Target, an acylphosphatase from a Lentisphaerota bacterium: MSPKNNVRREVYFSGQVQGVGFRYTVMRLAANREVTGFVRNLPDGRVQMIAEGASGEIDRLLDGIRDAMGGYVQDEETTEASATGEFLTFGVR

Starting design, a 66-residue minibinder: SKFSDEEMKEIRKDYIKNLRKILRYIREGNVTDKQIEDMREDAKEILEFMKNDKEFRREVIRVLSE

The site spans a target helix, bearing Tyr24, Met27, Arg28 and Ala31, and the target's C-terminal stretch, Gly85 to Arg93. The binder's first helix reaches both parts, and its second lies along the C-terminal stretch.

All structures and outcomes here are computed, not measured. Each variant is compared with its parent, the best design so far. Residues belong to the binder unless identified as the target's.

## Position 38

Is Asp38His likely to harm binding? No, it is predicted to help. In the second helix, Asp38 rests against target Phe87 and forms a salt bridge with target Arg93. Histidine keeps the ring contact and hydrogen-bonds to both target Glu86 and Arg93. Its ability to donate and accept hydrogen bonds may suit these oppositely charged neighbours. This variant becomes the parent.

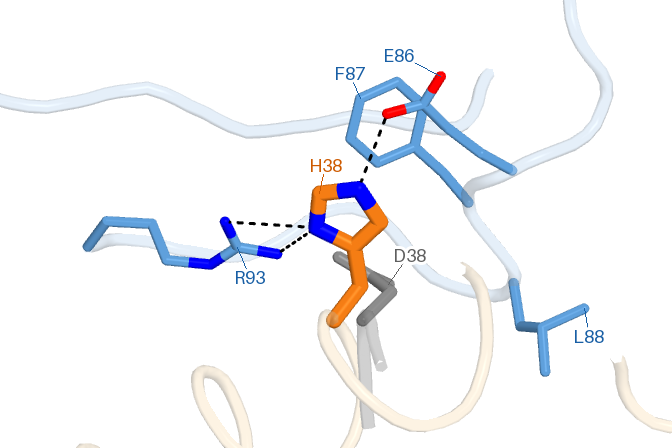
Asp38His beside target Glu86, Phe87 and Arg93, with the old side chain gray, the new one orange and target residues blue. These views use one predicted model apiece and draw its polar contacts as dashes; the text goes by what most predictions agree on, which may be fewer bonds.

## Positions 14 and 25

Could Asp14Ile + Tyr25Asp weaken the interaction? Unlikely; it is expected to stay similar. Ile14 adds target Ala31 to the contacts with target Met27 and Arg28, and Asp25 still meets target Leu88. Glu7 gains a salt bridge to target Arg28, but Lys17 loses its hydrogen bond to the backbone of target Ala31. Gains and losses may cancel, and the parent stays.

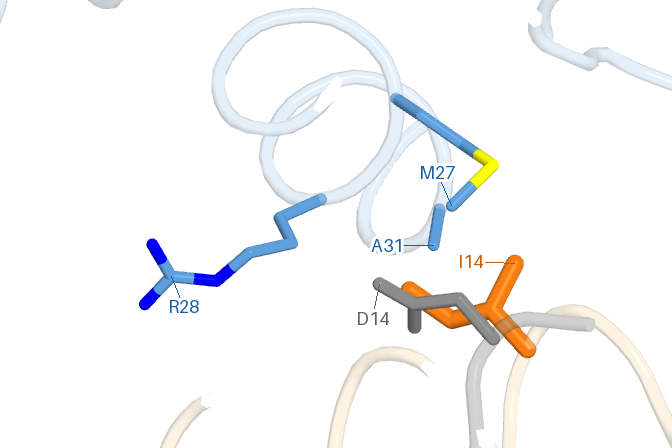
Asp14Ile with target Met27, Arg28 and Ala31.

## Positions 13 and 35

Does the design bind better with Lys13Tyr + Gln35Glu? No, it is predicted to bind far worse. Position 13 makes no lasting target contact in either form. Gln35 hydrogen-bonds to the backbone of target Gly85 and touches target Glu86 and Leu88, whereas glutamate keeps only the last contact. Replacing a donor with a negative charge beside target Glu86 is the likelier cause, though neither substitution is tested alone. Both are dropped.

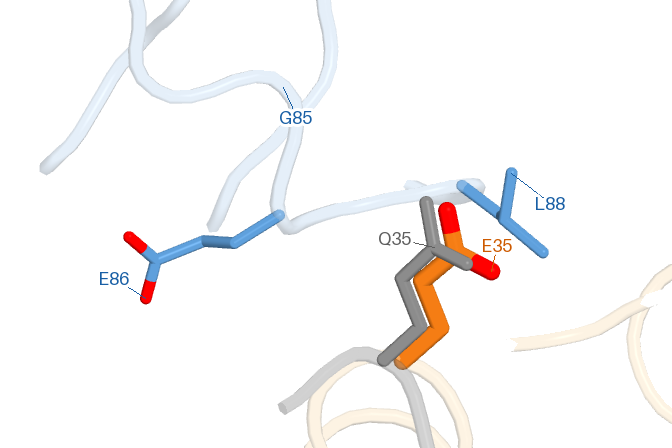
Gln35Glu with target Gly85, Glu86 and Leu88.

## Positions 15 and 22

How would you describe the impact of Tyr15Lys + Ile22Leu on binding? Negative, by prediction. Lys15 meets target Tyr24 and Met27 as tyrosine does, and position 22 only grazes target Thr89 either way. A charge may suit that largely nonpolar helix patch poorly, but the two effects cannot be separated. The parent stays.

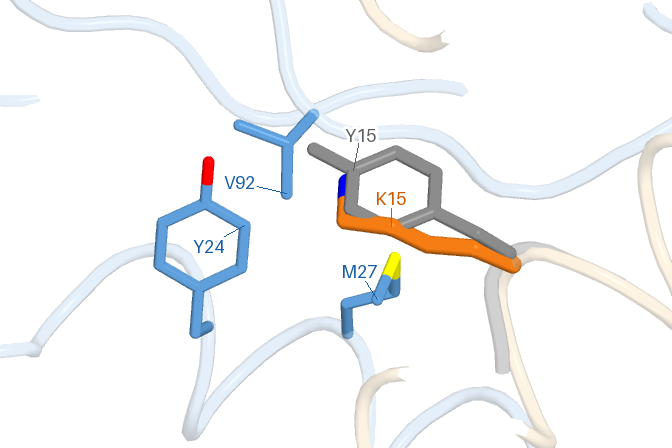
Tyr15Lys with target Tyr24, Met27 and Val92.

## Arginine at 38

Does His38Arg make the binder less effective? Yes, modelled binding is weaker. Arginine forms a salt bridge with target Glu86 but gives up the hydrogen bond to target Arg93. A positive side chain probably suits only one of these two neighbours, so His38 stays.

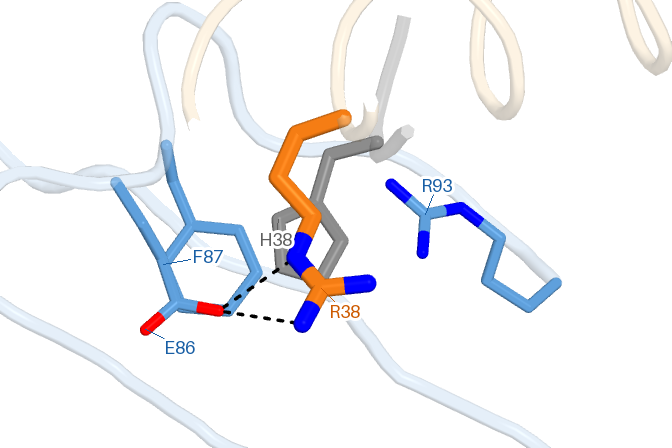
His38Arg with target Glu86, Phe87 and Arg93.

## Position 18

Should Asn18Tyr go into the affinity-maturation round? No; it is predicted to undermine binding severely. From the first helix, Asn18 touches target Thr89 and hydrogen-bonds to the backbone of target Phe90. Tyrosine spreads over target Thr89 to Gly91 without that bond, while Asp14 and Lys17 lose contacts with the target helix. The bulky ring may be pushing its neighbours out of place.

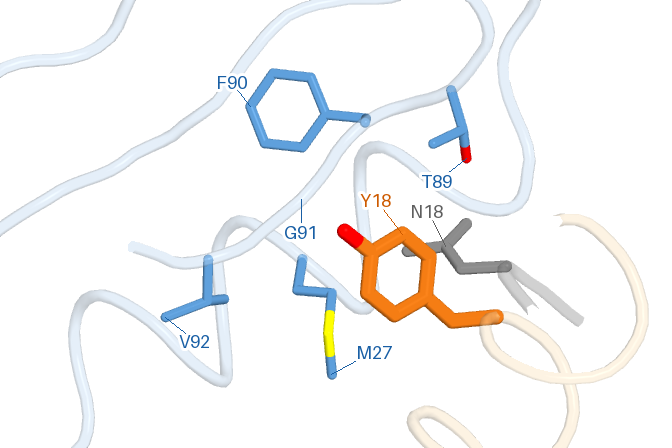
Asn18Tyr with target Met27, Thr89, Phe90 and Gly91.

## Positions 3 and 11

Is Phe3Leu + Ile11Leu likely to harm binding? No, the prediction is neutral. Both leucines stay against target Tyr24, although loop position 3 leaves target Gly21 and Tyr15 leaves target Tyr24. Moderately sized nonpolar side chains seem sufficient to cover that ring. The parent is unchanged.

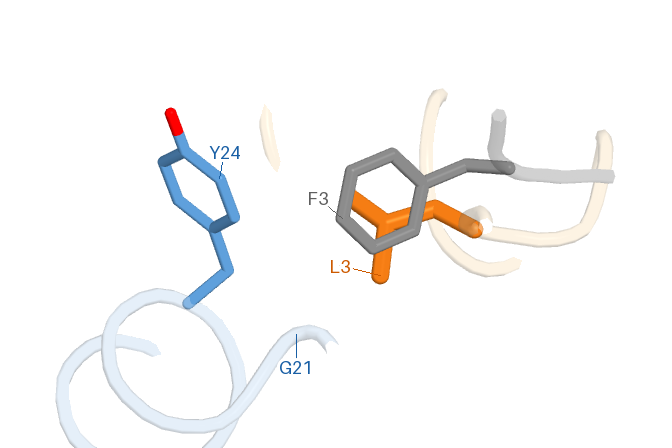
Phe3Leu with target Gly21 and Tyr24.

## Positions 14 and 31

Could Asp14Ala + Val31Leu weaken the interaction? Unlikely; the pair is expected to strengthen it. Ala14 keeps target Met27 but releases target Arg28, which forms a salt bridge with Glu7. In the loop, Leu31 only brushes target Leu88, as valine does.

Alanine favors helices and removes a charge beside the methionine, which may help. However, the same salt bridge appears in the neutral Ile14 variant, and neither substitution can be credited alone. Both pass into the new parent.

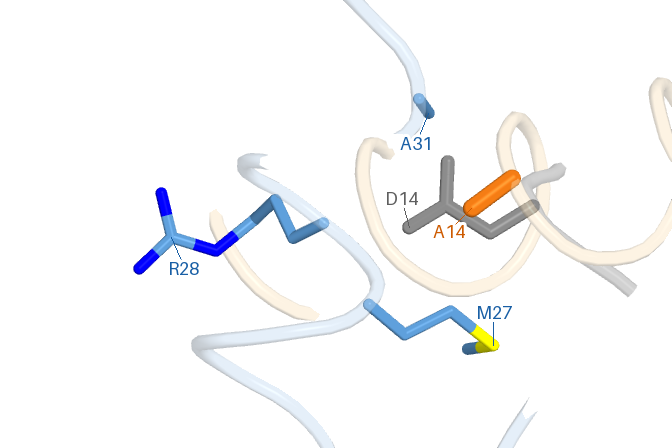
Asp14Ala with target Met27, Arg28 and Ala31.

## Positions 45 and 52

Does the design bind better with Glu45Asp + Asn52Gly? No, predicted binding is about the same. In the second helix, Glu45 skims target Val92 and Arg93, while the shorter aspartate settles against the valine. Position 52 has no persistent target contact before or after. Neither substitution is kept.

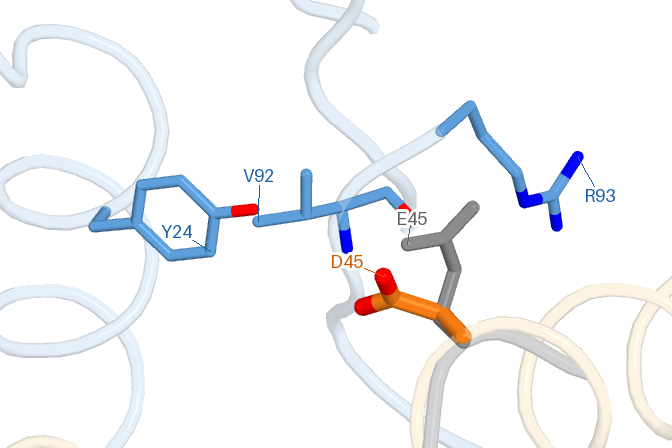
Glu45Asp with target Tyr24, Val92 and Arg93.

## Position 45 alone

What impact does Glu45Asp have by itself? A negligible one on computed binding. Aspartate again settles against target Val92, suggesting that this contact adds little and that Asn52Gly hides no benefit in the pair. The parent stays.

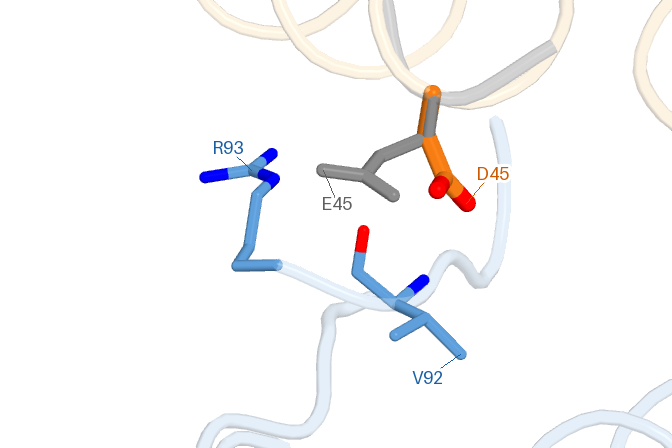
Glu45Asp with target Val92 and Arg93.

## Positions 10 and 18

Does Glu10Gln + Asn18Ile render the binder less effective? No; it is modelled as about equally effective. Gln10 remains against target Arg28. Ile18 loses the backbone hydrogen bond to target Phe90 but touches target Met27 as well as Thr89. That bond therefore looks dispensable, pointing to bulk as the trouble with Tyr18. The pair is not adopted.

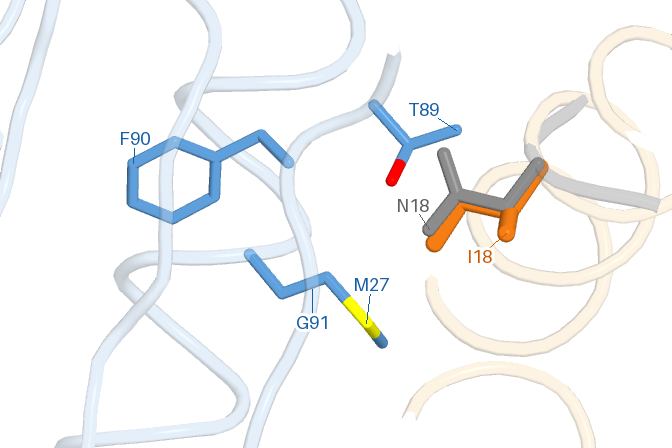
Asn18Ile with target Met27, Thr89 and Phe90.

## Position 15

Should Tyr15Leu go into the affinity-maturation round? It is optional; predicted binding hardly changes. Leucine preserves the contact with target Met27. Elsewhere, Glu45 and Phe49 reach target Tyr24, and Asp42 loses its salt bridge. Alongside the Lys15 variant, this suggests that nonpolar character matters more here than a ring. The parent keeps tyrosine.

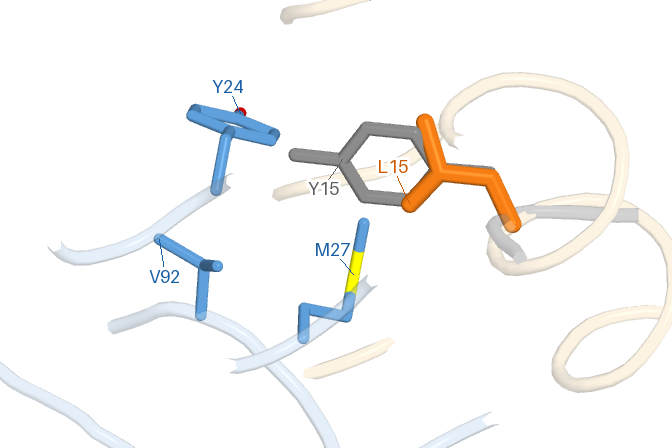
Tyr15Leu with target Tyr24, Met27 and Val92.

## Aspartate at 38

Is His38Asp likely to harm binding? Yes, it is predicted to be harmful. Aspartate restores the salt bridge to target Arg93 and adds a hydrogen bond to the backbone of target Leu88, but loses target Glu86. Engaging both charged neighbours again seems preferable, and His38 is retained.

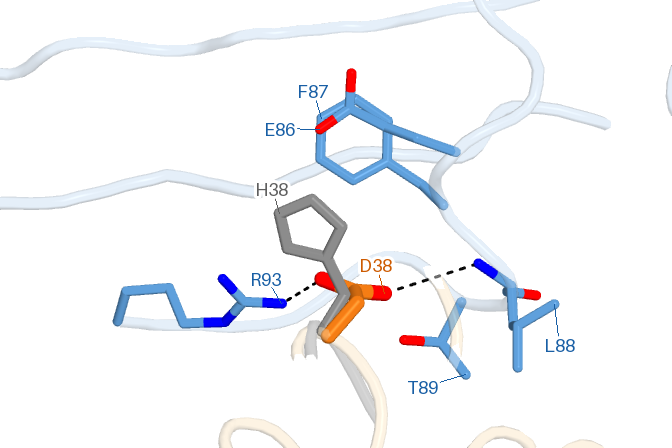
His38Asp with target Glu86, Phe87, Leu88 and Arg93.

## Position 11

Could Ile11Tyr weaken the interaction? Yes, it is expected to. Tyrosine keeps target Tyr24 and extends to target Arg28, while the salt bridges from Glu7 and Asp42 disappear. Each bridge is also lost in neutral variants, so crowding by the larger ring may contribute. Ile11 stays.

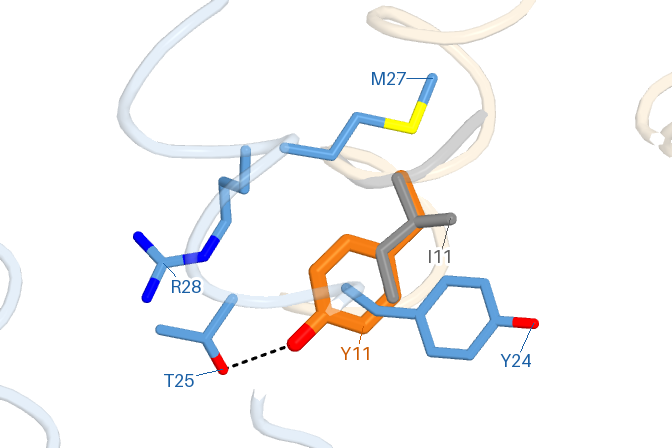
Ile11Tyr with target Tyr24, Thr25, Met27 and Arg28.

## Position 42

Does the design bind better with Asp42Leu? No, computed binding is worse. Asp42 hydrogen-bonds to target Thr89 and pairs with target Arg93. Leucine can do neither and makes only glancing contact with the threonine. This spot appears to need a polar group, and the parent keeps aspartate.

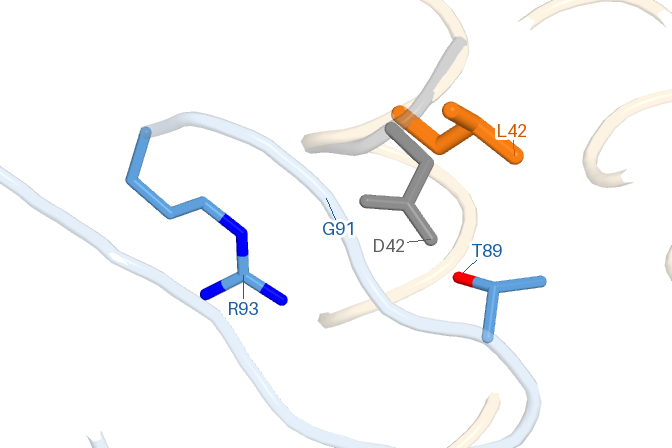
Asp42Leu with target Thr89, Gly91 and Arg93.

## Position 65

How would you describe the impact of Ser65Lys on binding? Negligible, according to the prediction. The position lies in the third helix, away from the target, and neither side chain makes a lasting contact. The parent stands.

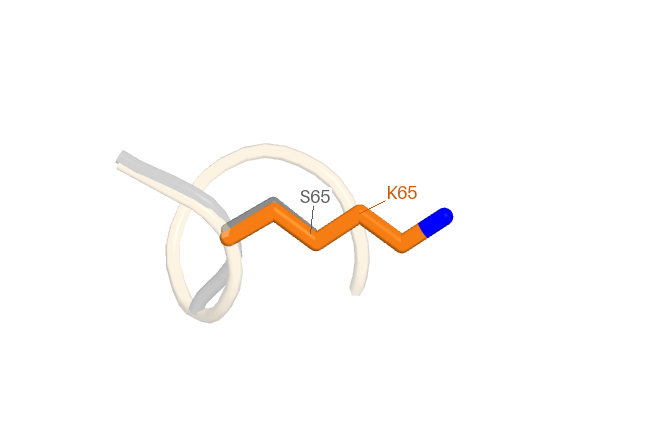
Ser65Lys, with no target residue near enough to draw.

## Positions 18 and 35

Does Asn18Thr + Gln35His make the binder less effective? No; it is expected to bind about as well. Compact Thr18 keeps target Thr89 without the backbone bond to target Phe90. His35 reproduces glutamine's contacts, including the hydrogen bond to target Gly85, which fits a need for a donor there. Neither is carried forward.

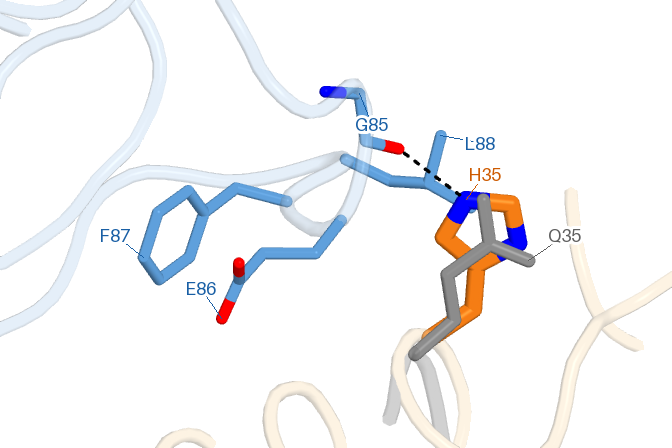
Gln35His with target Gly85, Glu86 and Leu88.

## Positions 21 and 42

Should Lys21Gln + Asp42Ser go into the affinity-maturation round? The pair is optional; modelled binding stays similar. Gln21 touches target Thr89 more lightly than lysine does. Ser42 loses the salt bridge but, unlike leucine, keeps the hydrogen bond to target Thr89. That bond may matter more than the charge, although new Lys17 contacts with target Ala31 and Arg33 could compensate. The parent stays.

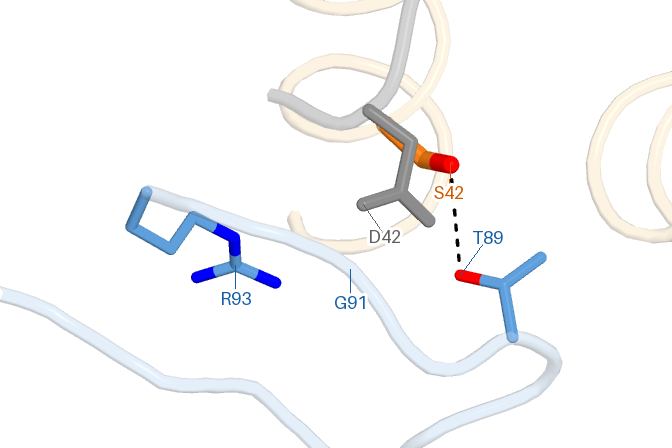
Asp42Ser with target Thr89, Gly91 and Arg93.

## What the target wants

The best design carries Asp14Ala + Val31Leu + Asp38His and is predicted to bind far better than the starting design, with a confidently modelled interface.

Its sequence: SKFSDEEMKEIRKAYIKNLRKILRYIREGNLTDKQIEHMREDAKEILEFMKNDKEFRREVIRVLSE

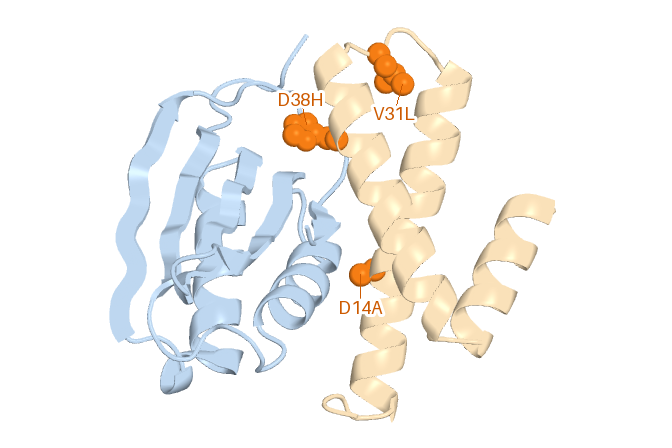
The final complex, with the target pale blue, the binder pale orange and the substituted side chains as orange spheres.

Along the target's C-terminal stretch, the predictions favor well-placed hydrogen bonds. The clearest case is His38, which links target Glu86 and Arg93 and outperforms both aspartate and arginine. Position 35 appears to want a donor for the backbone of target Gly85, such as glutamine or histidine. Position 42 suits a small polar partner for target Thr89, such as aspartate or serine, and position 18 accepts modestly sized asparagine, isoleucine or threonine.

Against target Tyr24 and Met27, the predictions favor nonpolar cover from positions 3, 11 and 15, with leucine tolerated at each. Ala14 and Leu31 are favored as a pair. The predictions argue against tyrosine at 11 or 18 and leucine at 42 and, less certainly because each comes with a second substitution, against glutamate at 35 and lysine at 15.